Editing a minibinder against a sigma-70 family factor

The site on this RNA polymerase sigma factor, from the Terrabacteria group, posed a mixed chemical problem. Its helices presented hydrophobic and aromatic side chains with arginines and aspartates close by, so a binder had to cover oily surface while accommodating charges of both signs. Nothing was tested at the bench: all structures and effects on binding were computed predictions.

Target sequence: MNDAEYAQVVVMFEELASLPGGDARCERLRTQLIESCLPLTRHIALRYRGRGQAHEDLVQAASVGLVSAVNRFDLAKGKDFLAFAIPTMMGEVRKHFRDRGWD

Starting binder, 86 residues: EDEVVVLILIRDRGKHSYREVFMSPSKARRYVKEIIREVKRENPDIRKSVIYIPDDSLYIIILKHKDLEVVIIILAPPDELEEILQ

The two are predicted to dock like this:
């Protein structure tokens, strides 16, 4: 992800916050937001490499967290999206390890 | 020694910027300290907050003053995070 891409993420969250609930544009914006932030899931997955789970499985777990973060993020609370999303994605990866009964 | 990722998010007078940098843990420590030092030099009254999430070994550094906010997120292997921030 580069600087221009993150600037668009911010704009899309601002647009999303301006729309009424149930507007069809909301789902398109959420999809675009998730797609724009997918590279971050690879950064999260790399943090847990070498612990016996396949890289793509970790990316998938982090993506669950990303989707959750996009759906739950509240722009009005004044917090940066990534400061909210990163812990959320890491939480899903840790849950993935617990659910697999690993060790 | 694996590389870490440093994410730097800046909001300045309504303008947003984003940077991600891959570097060794020792270089990351120097890099983060230099960013903090420079930001404090230019903004002597800036407030620094550190958020440490023990279960994830995650550090988030927030430097905030008026219309300026700098957020630094360090994605490091758990064992190396403390070294970076010393």
């Amino acid at each position: 992800m580069n600087d221009a891409e993150y600037a668009q993420v911010v704009v899309m969250f601002e647009e999303l916050a301006s729309l009424p609930g149930g507007d069809a544009r909301c789902e398109r914006l959420r999809t675009q937001l998730i797609e724009s932030c997918l590279p971050l899931t690879r950064h999260i997955a790399l943090r847990y490499r070498g612990r016996g789970q396949a890289h793509e499985d970790l990316v998938q777990a982090a993506s669950v967290g990303l989707v959750s973060a996009v759906n739950r993020f509240d722009l009005a609370k004044g917090k940066d999206f990534l400061a909210f999303a990163i812990p959320t994605m890491m939480g899903e990866v840790r849950k993935h390890f617990r659910d697999r009964g690993w060790d | 020694e694996d590389e870490v990722v440093v994410l730097i998010l800046i909001r300045d007078r309504g303008k947003h910027s984003y940077r991600e940098v891959f570097m060794s843990p020792s270089k990351a420590r120097r890099y983060v300290k230099e960013i903090i030092r420079e930001v404090k030099r230019e903004n002597p009254d800036i407030r620094k907050s550190v958020i440490y999430i023990p279960d994830d070994s995650l550090y988030i550094i927030i430097l905030k003053h008026k219309d300026l906010e700098v957020v630094i997120i360090i994605l490091a292997p758990p064992d190396e995070l403390e070294e970076i921030l010393q």

The binder met the target mainly through its strands and an adjoining loop. Each round edited the best design so far, called the reference. All edits were to the binder, and the contact partners named for them are target residues.

Round 1 made K66E, reversing the charge of a loop lysine with no lasting contact. The modelled interaction was essentially unchanged, and the reference stayed. Glu66 found no partner either, which probably explained the indifference.

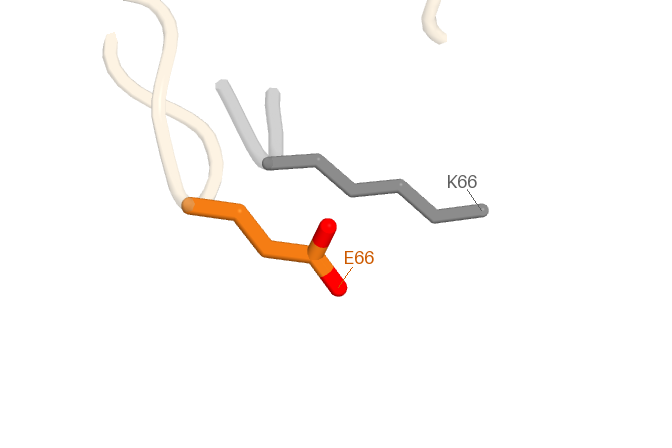
K66E, with no target residue near enough to draw; close-ups show old side chains in gray, new ones in orange and target residues in blue. These views use one predicted model apiece and draw its polar contacts as dashes; only those that persist from model to model count as bonds in the text.

Round 2 combined E20R, F22L, L58F and A76M. The binder's Glu20 had hydrogen-bonded to His43, Phe22 had leaned on that histidine, Leu58 had covered Ile86, Pro87 and Met90, and the Ala76 backbone had bonded to Arg47. The set was predicted to destabilize the complex and was dropped. No reliable binding arrangement emerged, so no single edit could be blamed.

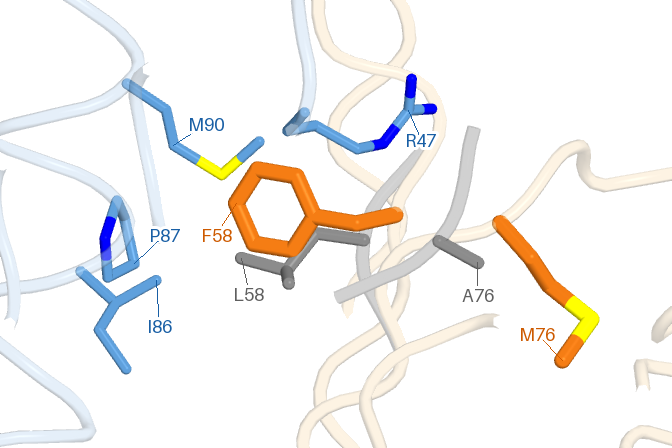
L58F and A76M near the target's Arg47, Ile86, Pro87 and Met90.

Round 3 paired Y18Q with I60V. The binder's Tyr18 had rested against Met1, Asn2, Tyr6 and Leu82, with a backbone hydrogen bond to Asp3; Ile60 had only grazed Ala83. The modelled interaction got weaker, and neither edit was kept. The placement was uncertain, but losing a broad aromatic face was a plausible cause.

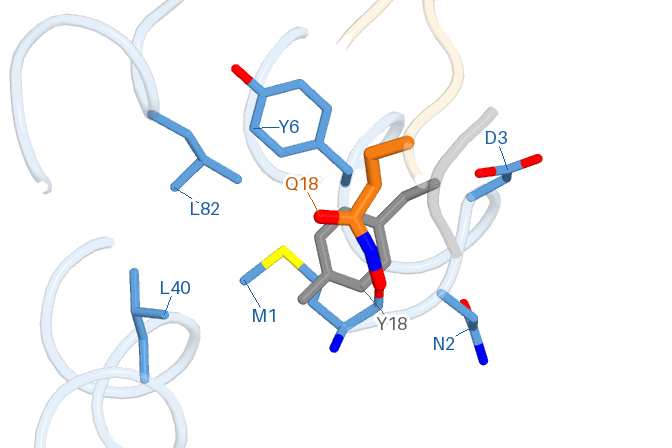
Y18Q among the target's Met1, Asn2, Asp3, Tyr6 and Leu82.

Round 4 brought H16W, Y18I, D55E and D56Q. Besides Tyr18, these replaced the binder's His16, which touched Val10, Asp55, which lay against Arg94, and Asp56, which salt-bridged to Arg94, touched Met90 and made a backbone hydrogen bond to Arg47. Predicted binding diminished, and the reference held. With two regions altered and no dependable structure, the cause stayed unresolved.

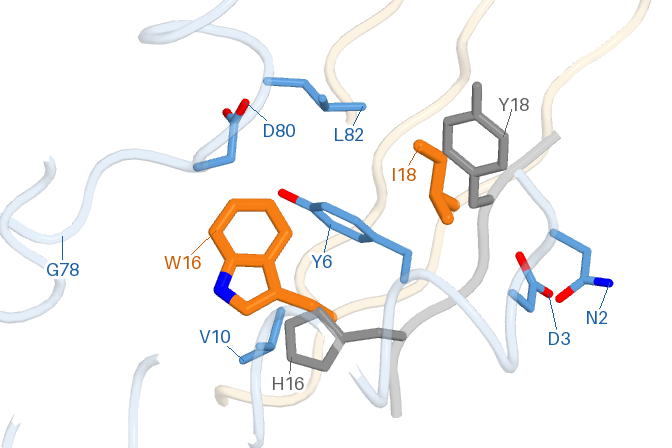
Y18I and H16W near the target's Asp3, Tyr6, Val10 and Leu82.

Round 5 tried Y18F, D56Y, L75T and A76I. Three positions were familiar, and the binder's Leu75 had packed against Ile44. The complex was predicted to be destabilized, so the edits were discarded. The model could not settle on a placement; the smaller, more polar threonine may have covered the target less well, but it was not tested alone.

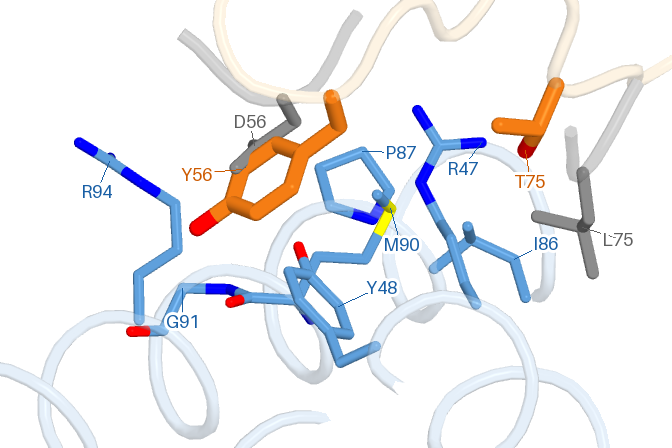
D56Y and L75T overlaid on the earlier pose, near the target's Arg47, Met90 and Arg94.

Round 6 made D56I and A76V, replacing the aspartate paired with Arg94 and the alanine whose backbone held Arg47. Predicted binding stayed about level, and the reference was retained. The binder's Ile56 lay against Pro87, Met90 and Arg94, while Val76 kept the backbone bond. Hydrophobic packing apparently could stand in for the salt bridge.

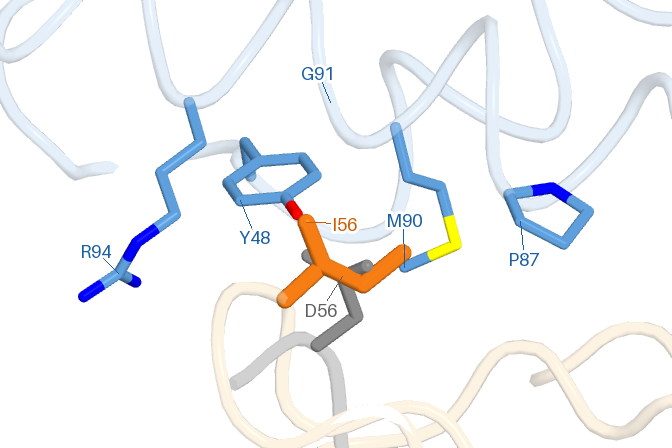
D56I beside the target's Pro87, Met90 and Arg94.

Round 7 joined E20L, at the glutamate bonded to His43, with I53L, at an isoleucine resting on Pro87. Together they were predicted to diminish binding and were set aside. No trustworthy pose resulted. Leucine cannot hydrogen-bond through its side chain, a possible cost at position 20, though I53L may also have contributed.

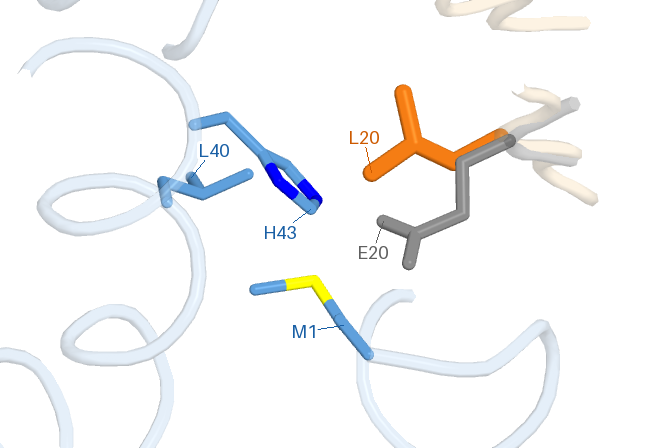
E20L overlaid on the earlier pose, with the target's Met1, Leu40 and His43.

Round 8 introduced L9T, H16Y, D56L and D67G. The binder's Leu9 had contacted Tyr6, Asp80 and Leu82, His16 had touched Val10, Asp56 had paired with Arg94, and Asp67 had no steady partner. The modelled interaction weakened, leaving the reference in place. The structure was too uncertain to judge the edits individually.

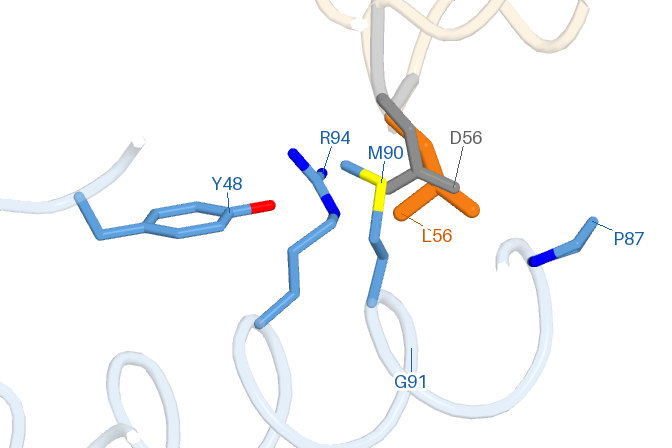
D56L near the target's Pro87, Met90 and Arg94.

Round 9 made E20K alone, reversing the charge of the glutamate at His43. This was predicted to destabilize the complex and was not kept. Although the pose was unreliable, the single edit pointed to position 20. Lysine, like the arginine and leucine tried earlier, probably failed to replace the carboxylate as a hydrogen-bond acceptor.

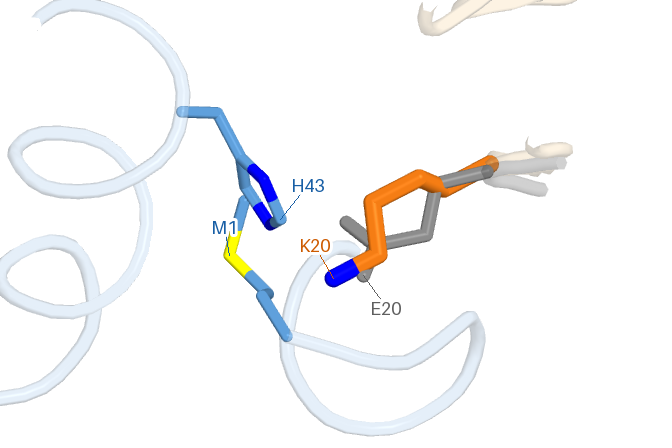
E20K with the target's Met1 and His43.

Round 10 paired H16Y with S57D. The binder's His16 had touched Val10, and the Ser57 backbone had bonded to Arg47. The pair was predicted to boost binding and became the reference. The binder's Tyr16 spread across Tyr6, Ala7 and Val10, Asp57 merely brushed Arg47, and Arg11 gained a hydrogen bond to Tyr6 and a salt bridge to Asp80. The wider ring coverage was a likely contributor, though H16Y had not rescued round 8.

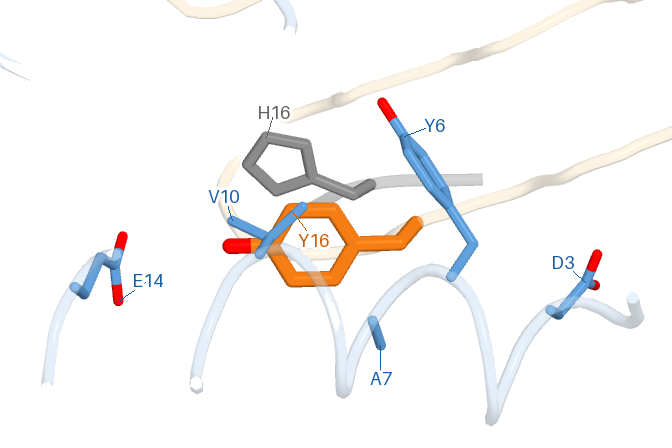
H16Y beside the target's Tyr6, Ala7 and Val10.

Round 11 made E69Q, neutralizing a glutamate that just reached Gly78. The modelled interaction became weaker, and the edit was dropped. The binder's Gln69 grazed Asp80, while Arg11 lost its new bonds and Asp55 its packing on Arg94. Those losses may have mattered, but the local contacts did not explain them.

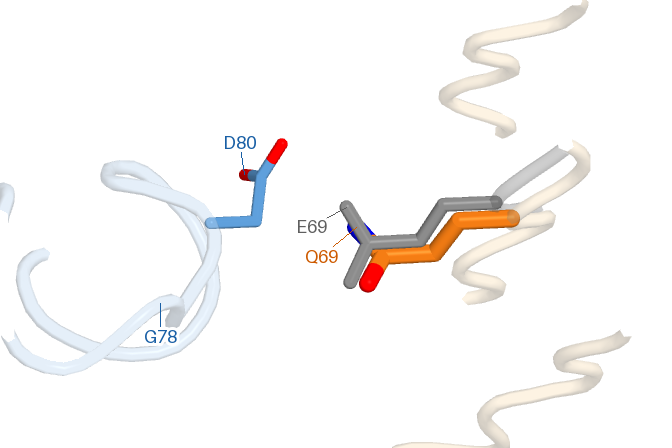
E69Q near the target's Gly78 and Asp80.

Round 12 combined D2F, L9F, D55Y and D56E. In the reference, the binder's Asp2 salt-bridged to Arg49, Leu9 touched Tyr6 and Leu82, and Asp55 and Asp56 engaged Arg94. Binding was predicted to diminish, so none was carried forward. The binder's Phe2 found no partner, Phe9 kept leucine's contacts, and Tyr55 made a backbone bond to Arg94. Glu56 kept its salt bridge and added a hydrogen bond to Tyr48, perhaps too little to offset the lost Arg49 pairing and looser packing at His43 and Leu82.

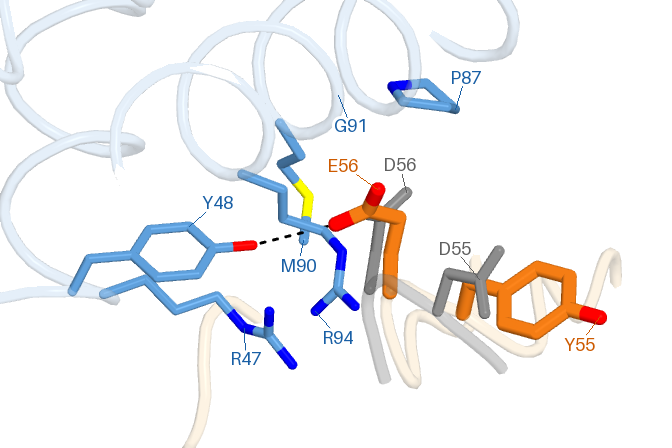
D56E and D55Y near the target's Arg47, Tyr48, Met90 and Arg94.

Round 13 tried I10F, Y16M, L75R and A76S. The binder's Ile10 had skimmed Tyr6, Tyr16 had covered Tyr6, Ala7 and Val10, Leu75 had touched Ile44, and Ala76 had bonded to Arg47. The set was predicted to destabilize the complex severely and was rejected. No credible pose remained. Removing the ring and placing a positive charge near the target's Arg47 were both plausible causes.

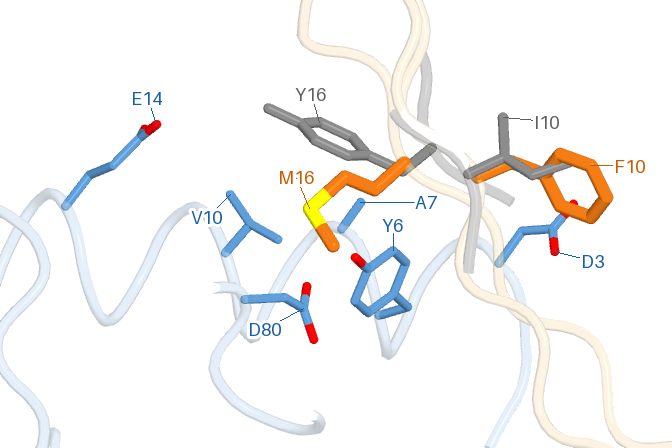
Y16M and I10F overlaid on the earlier pose, near the target's Tyr6, Ala7 and Val10.

Round 14 made D2T, L9F, Y18F and D56A, replacing the aspartates paired with Arg49 and Arg94 and two residues lying against Tyr6 and Leu82. The modelled interaction got weaker, and the reference stood. The binder's Phe9 additionally reached Ile86, but Phe18 lost Asn2 and Leu82, Thr2 had no partner, and Ala56 touched only Pro87 and Met90. Giving up the salt bridges with little packing in return may have been the cost.

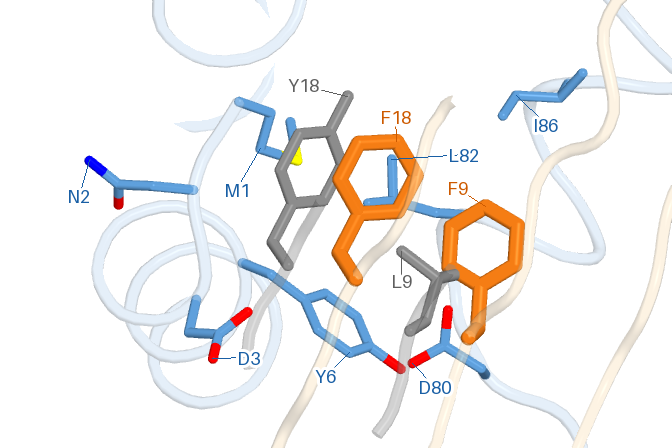
Y18F and L9F among the target's Met1, Tyr6, Leu82 and Ile86.

Round 15 combined V5L, L9V, F22M and D56L. The binder's Val5 and Phe22 had rested on His43, Leu9 on Tyr6 and Leu82, and Asp56 on Met90 while pairing with Arg94. These edits were predicted to stabilize the complex greatly and formed the new reference. The binder's Leu5 stayed on His43, Val9 touched Tyr6 and Asp80, Met22 had no steady contact, and Leu56 covered Pro87 and Met90. Its Leu7 reached Ile86, while the bonds from Arg11 and Ala76 disappeared. Better hydrophobic fit probably outweighed the polar losses, but D56L had also appeared in round 8, and the credit belonged to the set.

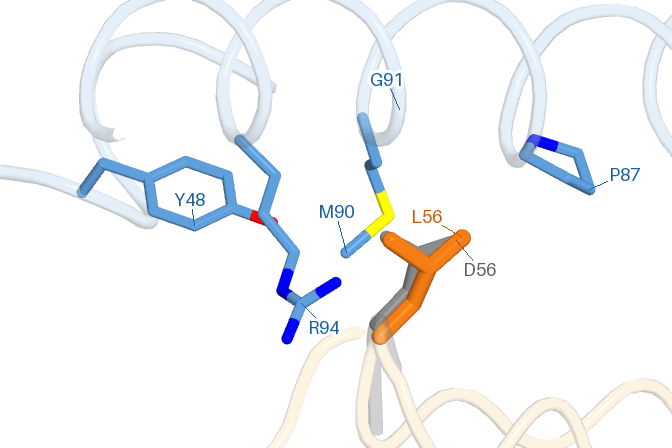
D56L beside the target's Pro87, Met90 and Arg94.

Round 16 made V9T, E20D, L56D and Q86N. The binder's Val9 had touched Tyr6 and Asp80, Glu20 had held His43, Leu56 had covered Pro87 and Met90, and Gln86 had been free. Predicted binding diminished, and the edits were abandoned. The binder's Thr9 lost Asp80, Asp20 kept its hydrogen bond but not its packing, and Asn86 stayed free. Asp56 regained the Arg94 salt bridge but lost Pro87, again suggesting that packing counted for more than that pairing.

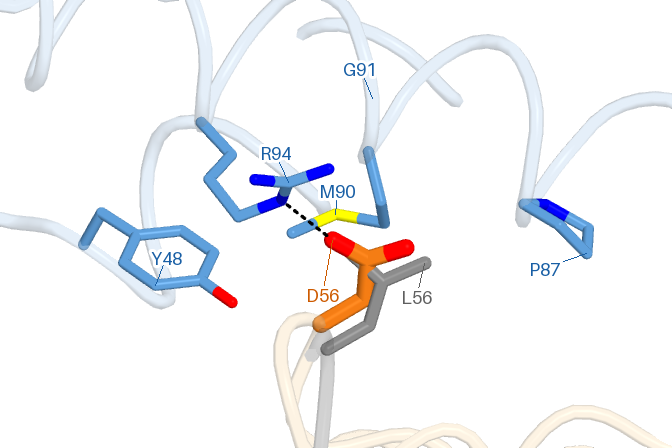
L56D near the target's Pro87, Met90 and Arg94.

Round 17 made P77T at a loop proline with no persistent contact. The modelled interaction got stronger, and this design became the reference. The binder's Thr77 only brushed Arg47, but its Leu7 reached Leu40, and Asp57 gained a hydrogen bond to Tyr48 and a salt bridge to Arg94. The benefit seemed indirect, perhaps because removing proline's backbone constraint let the sheet settle.

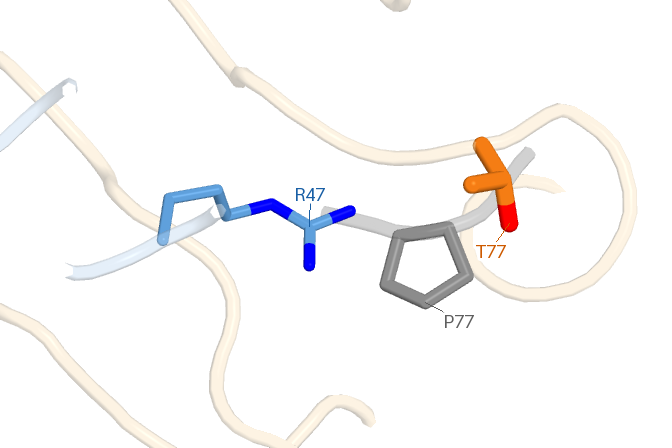
P77T beside the target's Arg47.

Round 18 brought R11Q, S17I, D55E and D57E. The binder's Arg11 no longer had a steady partner, Ser17 grazed Asp3, Asp55 made a backbone bond to Arg94, and Asp57 engaged Tyr48 and Arg94. The set was predicted to boost binding and was adopted. The first three positions behaved as before, whereas Glu57 salt-bridged to Arg47 and Arg51 and both bonded to and packed against Tyr48. The binder's Leu5, Glu20 and Met22 also gained packing, though Ile53 and Leu56 left Pro87. Glutamate's longer reach at 57 was a likely, unisolated contributor.

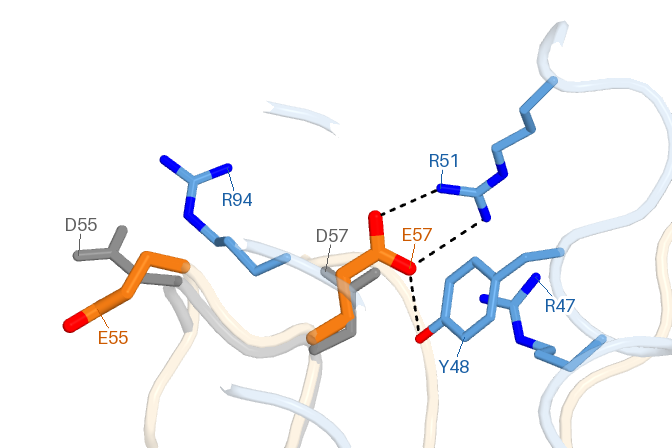
D57E and D55E with the target's Arg47, Tyr48, Arg51 and Arg94.

Round 19 made Y16L, replacing the ring that covered Tyr6, Ala7 and Val10. The modelled interaction became far weaker, and the edit was discarded. The binder's Leu16 held no steady contact and the whole pose shifted, pulling Leu5 off Ile44, Leu7 off Leu40 and Val9 off Tyr6. The tyrosine had apparently anchored the sheet in a way that hydrophobicity alone could not.

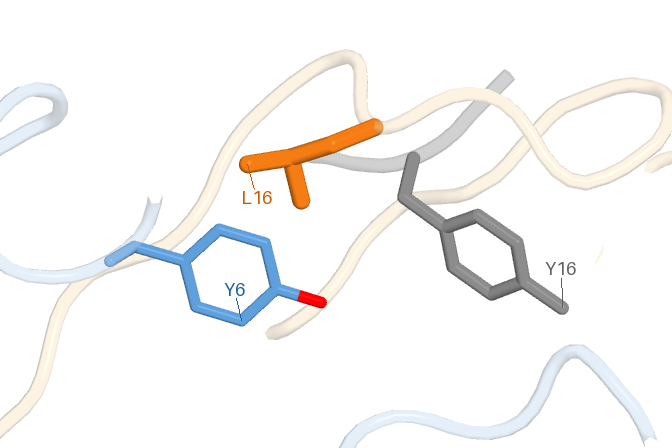
Y16L near the target's Tyr6, with the old binder overlaid on the new pose.

The best design was that of round 18, carrying V5L, L9V, R11Q, H16Y, S17I, F22M, D55E, D56L, S57E and P77T. It was predicted to bind far better than the start, with a confidently modelled interface.

Final sequence: EDEVLVLIVIQDRGKYIYREVMMSPSKARRYVKEIIREVKRENPDIRKSVIYIPELELYIIILKHKDLEVVIIILATPDELEEILQ

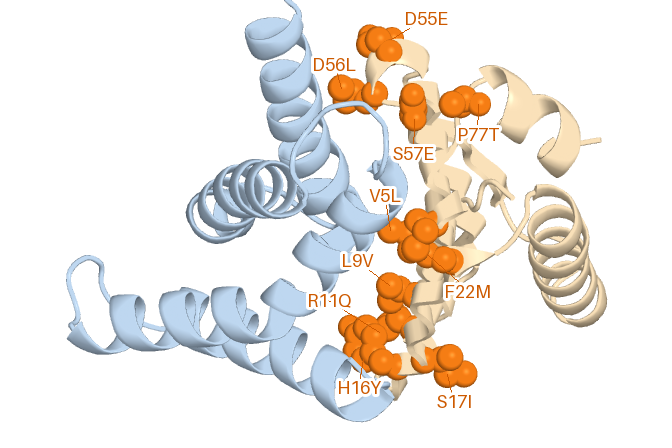
The final complex, with the target in pale blue, the binder in pale orange and side chains that differ from the start as orange spheres.

The predictions favored tyrosines at binder positions 16 and 18, covering the target's N-terminal region around Tyr6. The evidence was firmest at 16, since 18 was never edited alone. In the middle they favored aliphatic packing: the binder's Leu5 on His43 and Ile44, Leu7 on Leu40 and Ile86, Leu58 and Ile73 around Ile86, and Leu56 and Leu75 on Met90, with Val9 against Tyr6 and Met22 near Leu46. Several of these were supported only by contacts or grouped edits.

For polar partners, the predictions favored glutamate at binder position 20, facing His43, and at 57, reaching Arg47, Tyr48 and Arg51, along with threonine in place of proline at 77. They argued against removing either tyrosine, putting a positive charge at 20, neutralizing Glu69 despite its nearness to the target's Asp80, or trading hydrophobic coverage at 56 for a salt bridge.